Binder variants against an NYN domain-containing protein

The target was an NYN domain-containing protein from unclassified Elusimicrobiota.

Target sequence: MRLYIVDGSNAVRRGDYDPRFPEMDEARHEEFLDRVTRAAEPLDGGILIQIFFDGPRRETFPVDTPVQVRFAFDGDADAGILDAVRYRMQSGKGVVVVTQDRDLADQVKEEGAKVIRFSEFETRLRERRA

Starting minibinder: MESEKYNEMLKKIKEKIGAKLPLIEGDVDKEGINYVVVNVGPPMPENPLEVDDSAILKLIDDKFRFYKVKDKKLVEISEDELVEILKEKL

Predicted complex (target, then binder):
């Protein structure tokens, strides 16, 4: 089972995040989740995708997909992502982290994870190389 | 909205615990009922419903019900019991 840990808030907040307009932020989260869920649907049995978001719970309903959604209720998701990587690495299994946050990428690489950018992640899903 | 009700309940639980809630996971059960898993330890493995003492909230008919996992089954518990489980994991 290949595990992808996705820094979802980093994915949706690059470039145009504005904390004054949280409604637009919520819509971007939903669009990203929908895009990943649809791309992952034909990938059967071989992958698990855990998408981590900052902040309080949002409406999320990935059904019949390899996608799980997690929220860091009290802040940013970096600590949760690091814990998930450590837990996975303790089991002797590999993990791929999807983020473009340099500090998080450095931290998870120190724990033994591979790191890829969002464009490479979406390419792997589209080309069924997951 | 259900997410607002869940967030209000999670704030109440956080205040009773006296500590941060590190991660929550949301999903839908076989009957279409939304649930939330609350975990204060390492992130849950691939199936949190297979991990004993996973703490679960379900909003049913505008009332929250609380569960723990025991032997891969949901056991209904009180809100106070859920708070105690979470405190023990902190």
């Amino acid at each position: 089972m290949r595990l992808y840990i996705v820094d979802g808030s980093n994915a949706v907040r690059r470039g145009d995040y504005d904390p004054r307009f949280p409604e637009m932020d919520e819509a971007r989260h939903e669009e990203f989740l929908d895009r990943v869920t649809r791309a992952a649907e034909p990938l059967d049995g071989g992958i698990l995708i855990q998408i981590f978001f900052d902040g309080p719970r949002r409406e999320t309903f990935p059904v019949d997909t390899p996608v799980q959604v997690r929220f860091a209720f009290d802040g940013d998701a970096d600590a949760g992502i690091l814990d998930a990587v450590r837990y996975r690495m303790q089991s002797g299994k590999g993990v791929v982290v999807v983020t473009q946050d340099r500090d998080l990428a450095d931290q998870v690489k120190e724990e033994g994870a591979k790191v890829i950018r969002f464009s490479e992640f979406e390419t792997r899903l589209r080309e069924r190389r997951a | 909205m259900e997410s607002e009700k869940y967030n209000e309940m999670l704030k109440k639980i956080k205040e009773k615990i006296g500590a941060k809630l590190p991660l929550i996971e949301g999903d839908v059960d076989k009957e279409g009922i939304n649930y939330v898993v609350v975990n204060v330890g390492p992130p849950m493995p691939e199936n949190p419903l297979e991990v004993d003492d996973s703490a679960i909230l379900k909003l049913i008919d505008d009332k929250f019900r609380f569960y723990k996992v025991k032997d891969k089954k949901l056991v209904e518990i009180s809100e106070d019991e859920l708070v105690e489980i979470l405190k023990e994991k902190l």

All structures were computer models, and the effects on binding were predicted from them, not measured.

1. V28K/E46D was made on the starting design, the first template. Binder Val28 grazed target Phe61, while Glu46 packed against target Leu48 and formed a salt bridge with Arg88. The variant was predicted to rank alongside the template. Lys28 reached target Val63, perhaps offsetting the shorter Asp46's loss of both contacts.

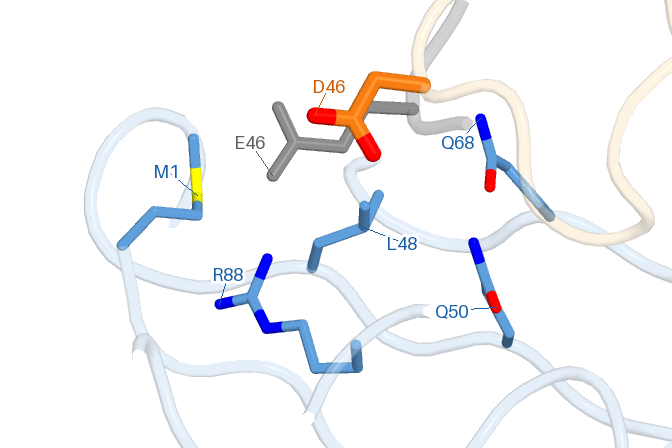
E46D near target Leu48, Gln68 and Arg88, with the old side chain gray, the new one orange and target residues blue. Each close-up shows one of several predicted models, with close polar atoms joined by dashes; a bond that most other predictions lack is treated as absent in the text.

2. S3N/I24F changed a helix serine hydrogen-bonded to target Glu59 and a strand isoleucine lying against target Arg57, Phe71 and Phe73. Once both were in, predicted affinity was about unchanged. The binder shifted: Asn3 bonded to target Arg57 and Phe24 met Phe52, but loop contacts with target Asp74 disappeared, apparently an even trade.

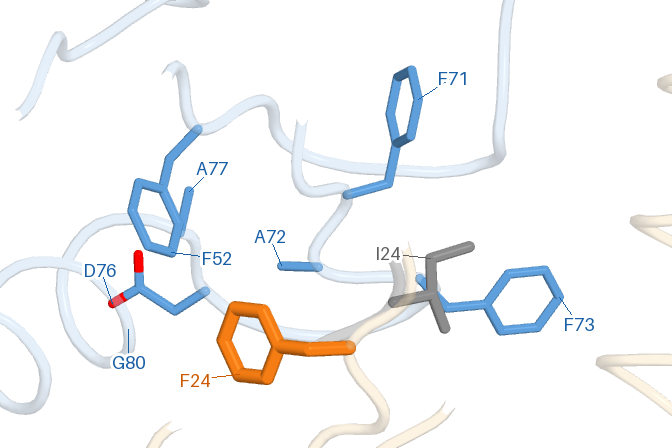
I24F among target Phe52, Phe71, Ala72 and Phe73.

3. E2N removed a negative charge near target Glu59. Modelled binding stayed about where it was. Asn2 made no lasting contact, suggesting that the repulsion had cost little.

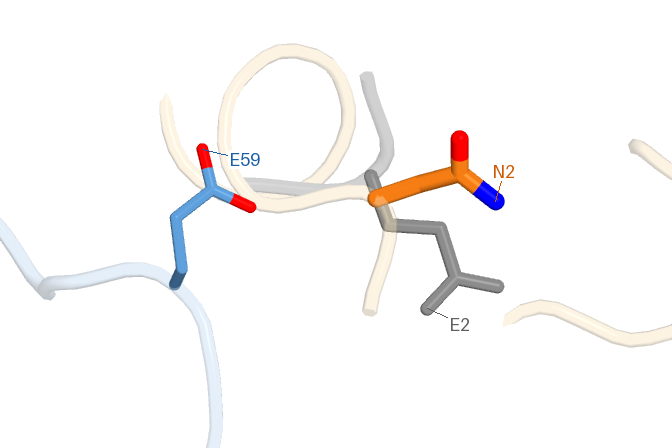
E2N with target Glu59.

4. G26T replaced a first-strand glycine that only brushed target Arg57, Thr60 and Val69. With it, the binder likely ranked level with the template. Thr26 packed against all three and Phe71, hydrogen-bonded to Arg57 and paired with Val69's backbone. These contacts leave the flat result unexplained.

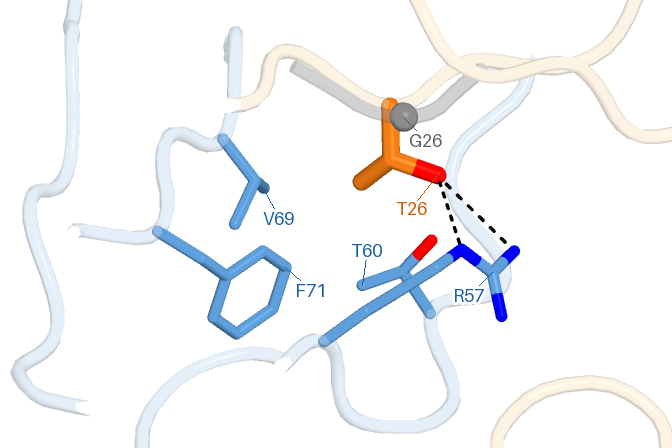
G26T beside target Arg57, Thr60, Val69 and Phe71.

5. D27I/Y35K altered an aspartate with no stable target contact and a tyrosine skimming target Arg57. Expected affinity was essentially the same. In a shifted pose, Ile27 paired with target Val69's backbone and Lys35 found no partner, while lost loop contacts with target Phe73 and Asp74 may have cancelled any gain.

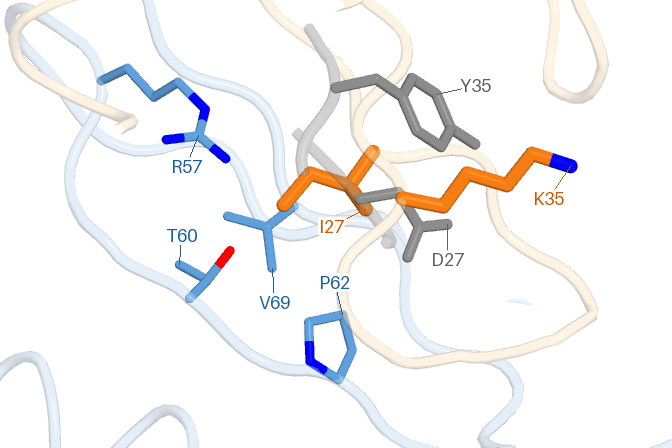
D27I/Y35K with target Arg57, Thr60, Pro62 and Val69.

6. G26A/D27V changed the lightly engaged Gly26 and its unengaged neighbour. Predicted binding got better, and this became the template. Ala26 formed a backbone hydrogen bond with target Val69 and rested against Phe71, while Val27 held no contact. That points toward alanine, although it was not isolated, and threonine had made the same bond without benefit.

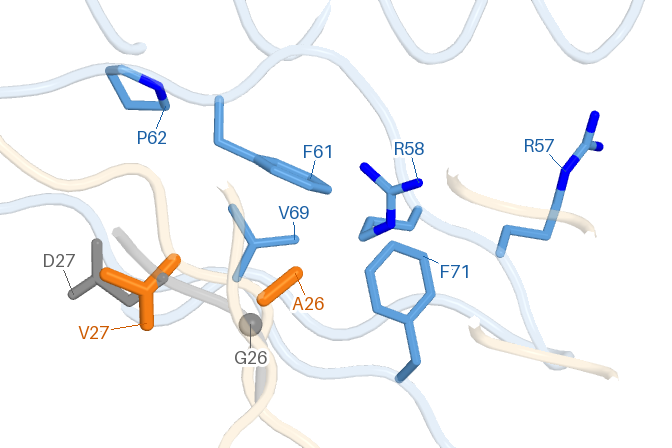
G26A/D27V near target Arg57, Val69 and Phe71.

7. N7L/M44Y replaced an asparagine against target Pro56 and Phe73 and a loop methionine against target Ala84. The variant was predicted to rank far below the template. No reliable binding pose emerged, so contacts cannot explain the drop or divide the blame.

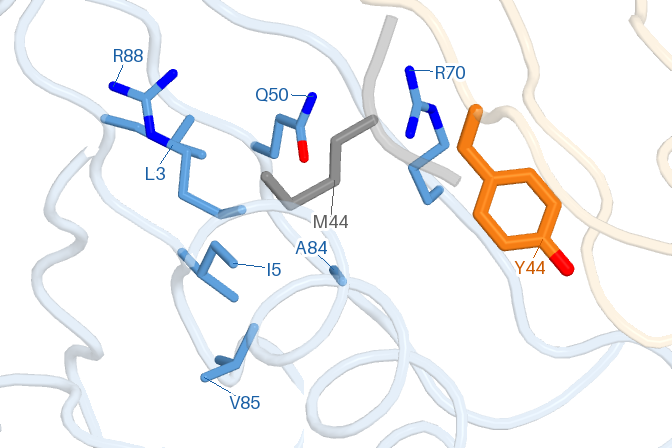
M44Y laid onto the earlier design's pose, near target Arg70, Ala84 and Arg88.

8. N7Y changed only that asparagine beside target Pro56 and Phe73. With tyrosine in place, computed affinity was far lower. Tyr7 touched the same residues, so the contacts reveal little; the site may need a small polar side chain.

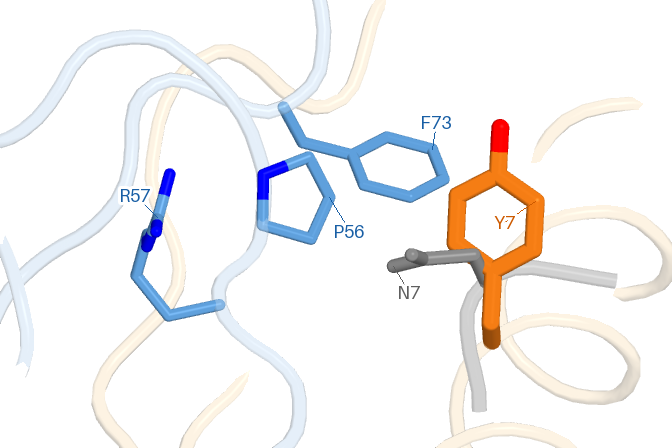
N7Y beside target Pro56, Arg57 and Phe73.

9. K20A/M44E altered loop residues touching target Asp74 and Ala84, respectively. Modelled binding got worse. Ala20 still met Asp74, and Glu44 lay against target Tyr87 with its backbone bonded to Arg70. Removing a positive charge near Asp74 or putting a charge in methionine's place could each have hurt.

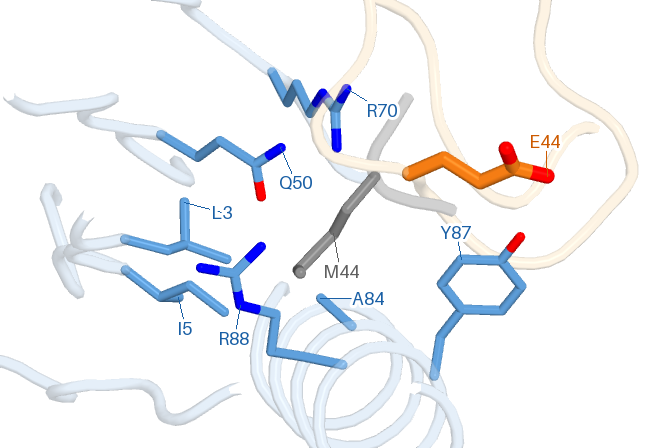
M44E among target Arg70, Ala84, Tyr87 and Arg88.

10. L21I changed a loop leucine that rested on target Phe73 and bonded through its backbone to Asp74. The binder likely ranked above the template, and the mutation was kept. Ile21 retained both contacts and added a hydrogen bond to Asp74's backbone. Branching closer to the main chain may have steadied the loop for pairing.

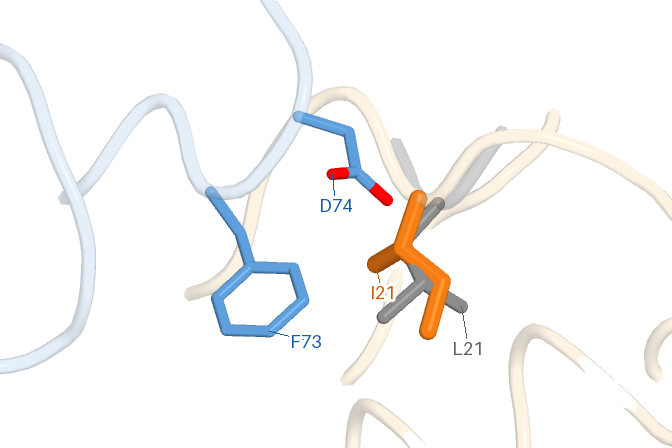
L21I beside target Phe73 and Asp74.

11. K11E/V27D reversed the charge of a helix lysine grazing target Phe73 and returned the unengaged Val27 to aspartate. Predicted affinity was higher, making this the template. Glu11 packed against Phe73 despite the like charge of nearby target Asp74, and Asp27 brushed target Pro62 and Val67. The added packing may have helped, but neither mutation was tested alone.

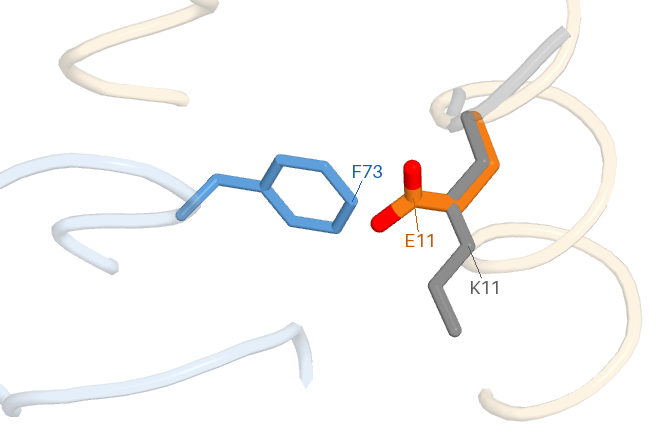
K11E with target Phe73.

12. S3R/E11F replaced a serine now hydrogen-bonded to target Arg57, Arg58 and Glu59, plus the glutamate on target Phe73. Computed binding got much worse. Phe11 stayed on Phe73, but Arg3 lost most of serine's bonds, and binder Tyr6 and Asn7 let go of Arg57. Arginine was plausibly too bulky for this polar network.

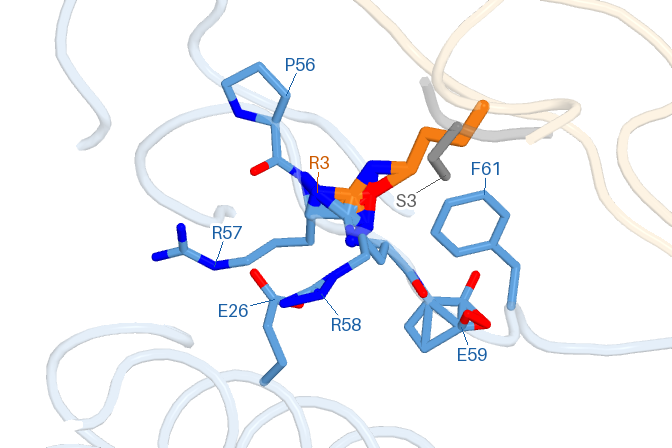
S3R near target Arg57, Arg58 and Glu59.

13. Y6E/I21K changed the tyrosine against target Arg57 and the isoleucine holding target Phe73 and Asp74. The predicted rank fell far below the template's. The pose moved, and although Glu6 formed a salt bridge with Arg57, Lys21 made no stable contact. Losing the hydrophobic loop anchor may have outweighed the new ion pair.

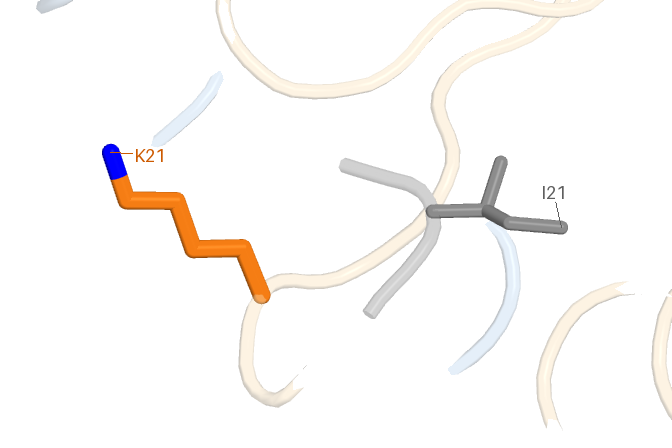
I21K with the old binder laid onto the new pose and no target residue close enough to draw.

14. V28L enlarged a strand valine touching target Val63. Once leucine was in, expected affinity was lower. Leu28 met target Phe61 and Val69 instead, while binder Ser3 lost bonds to target Arg57 and Glu59, so the cost may have been indirect.

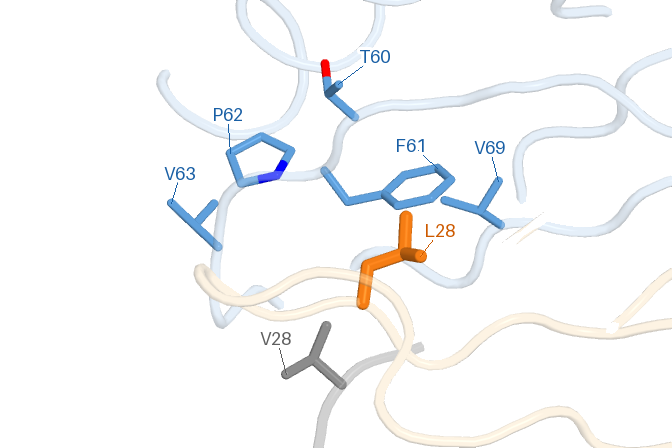
V28L among target Phe61, Val63 and Val69.

15. E25R/M44Y changed two residues contacting target Arg70, the glutamate through a salt bridge. Modelled binding became much weaker. Arg25 put a positive charge beside Arg70, and Tyr44 moved to target Gly80 and Asp83. Repulsion is a natural explanation, but M44Y was also present in variant 7 and may share the blame.

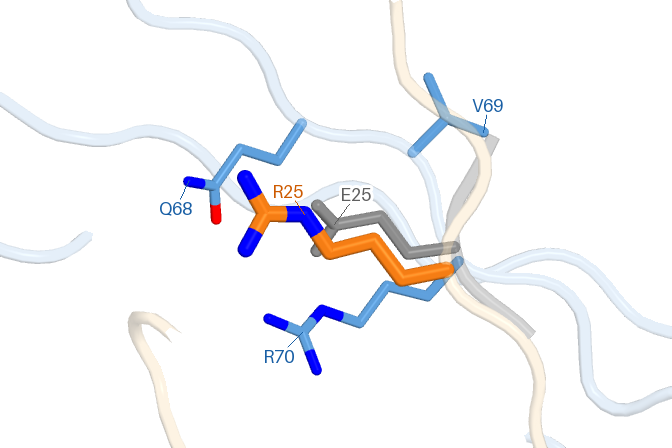
E25R beside target Gln68, Val69 and Arg70.

16. A26S/V28K replaced the alanine against target Arg57 and Phe71 and the valine on target Val63. With both, the binder likely ranked alongside the template, which was retained. Ser26 kept alanine's contacts and hydrogen-bonded to Arg57, while Lys28 lay against target Phe61 and Pro62. Preserved strand pairing probably explains the tolerance.

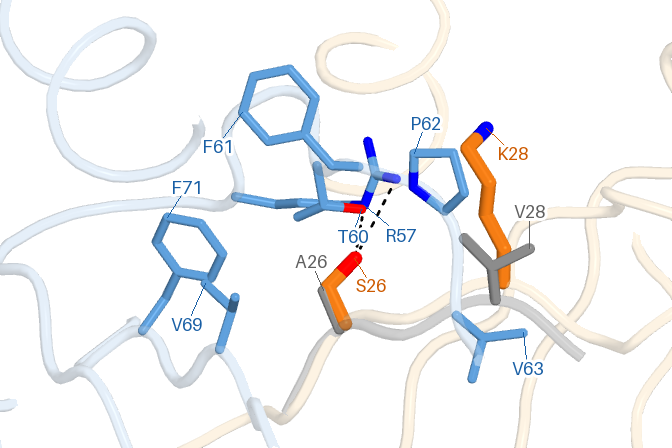
A26S/V28K near target Arg57, Phe61, Pro62 and Val69.

17. P43K replaced a loop proline resting on target Asp83. Predicted affinity was far lower. Lys43 reached target Tyr87 and hydrogen-bonded to Gln90, but binder Ser3 lost contacts with target Arg57 and Glu59. Proline's rigidity may have mattered more than the added bond.

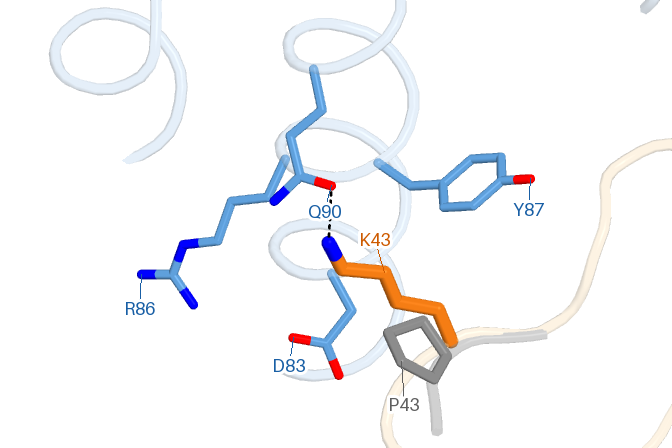
P43K among target Asp83, Tyr87 and Gln90.

The best design was variant 11, which differed from the start by K11E/L21I/G26A and was predicted to bind far better, with a confidently modelled interface.

Final sequence: MESEKYNEMLEKIKEKIGAKIPLIEADVDKEGINYVVVNVGPPMPENPLEVDDSAILKLIDDKFRFYKVKDKKLVEISEDELVEILKEKL

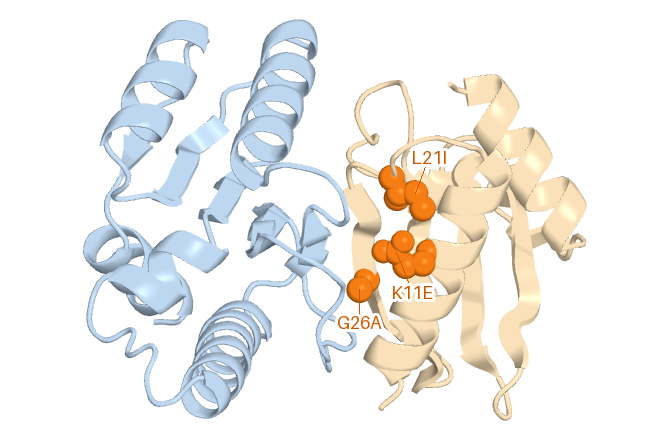
The final complex, with the target pale blue, the binder pale orange and side chains differing from the start as orange spheres.

The predictions favor a binder that pairs its backbone with target Val69, Phe71, Phe73 and Asp74, using binder positions 26, 24, 22 and 21. Along that stretch, they favor a small residue such as alanine at 26, isoleucine at 21, a hydrophobic side chain at 24 and glutamate at 25 opposite target Arg70. On the helix, small polar Ser3 and Asn7 suit the target's Pro56 to Glu59 loop, with binder Tyr6 against Arg57. Binder Leu10 and Glu11 cover target Phe73, and binder Lys14 pairs with target Asp74. Elsewhere on the binder, the models favor keeping Val28, Pro43 and probably Met44.

They argue directly against tyrosine at 7, leucine at 28 and lysine at 43. Less certainly, because the mutations came in pairs, they disfavor arginine at 3 or 25, lysine at 21, and tyrosine or glutamate at 44.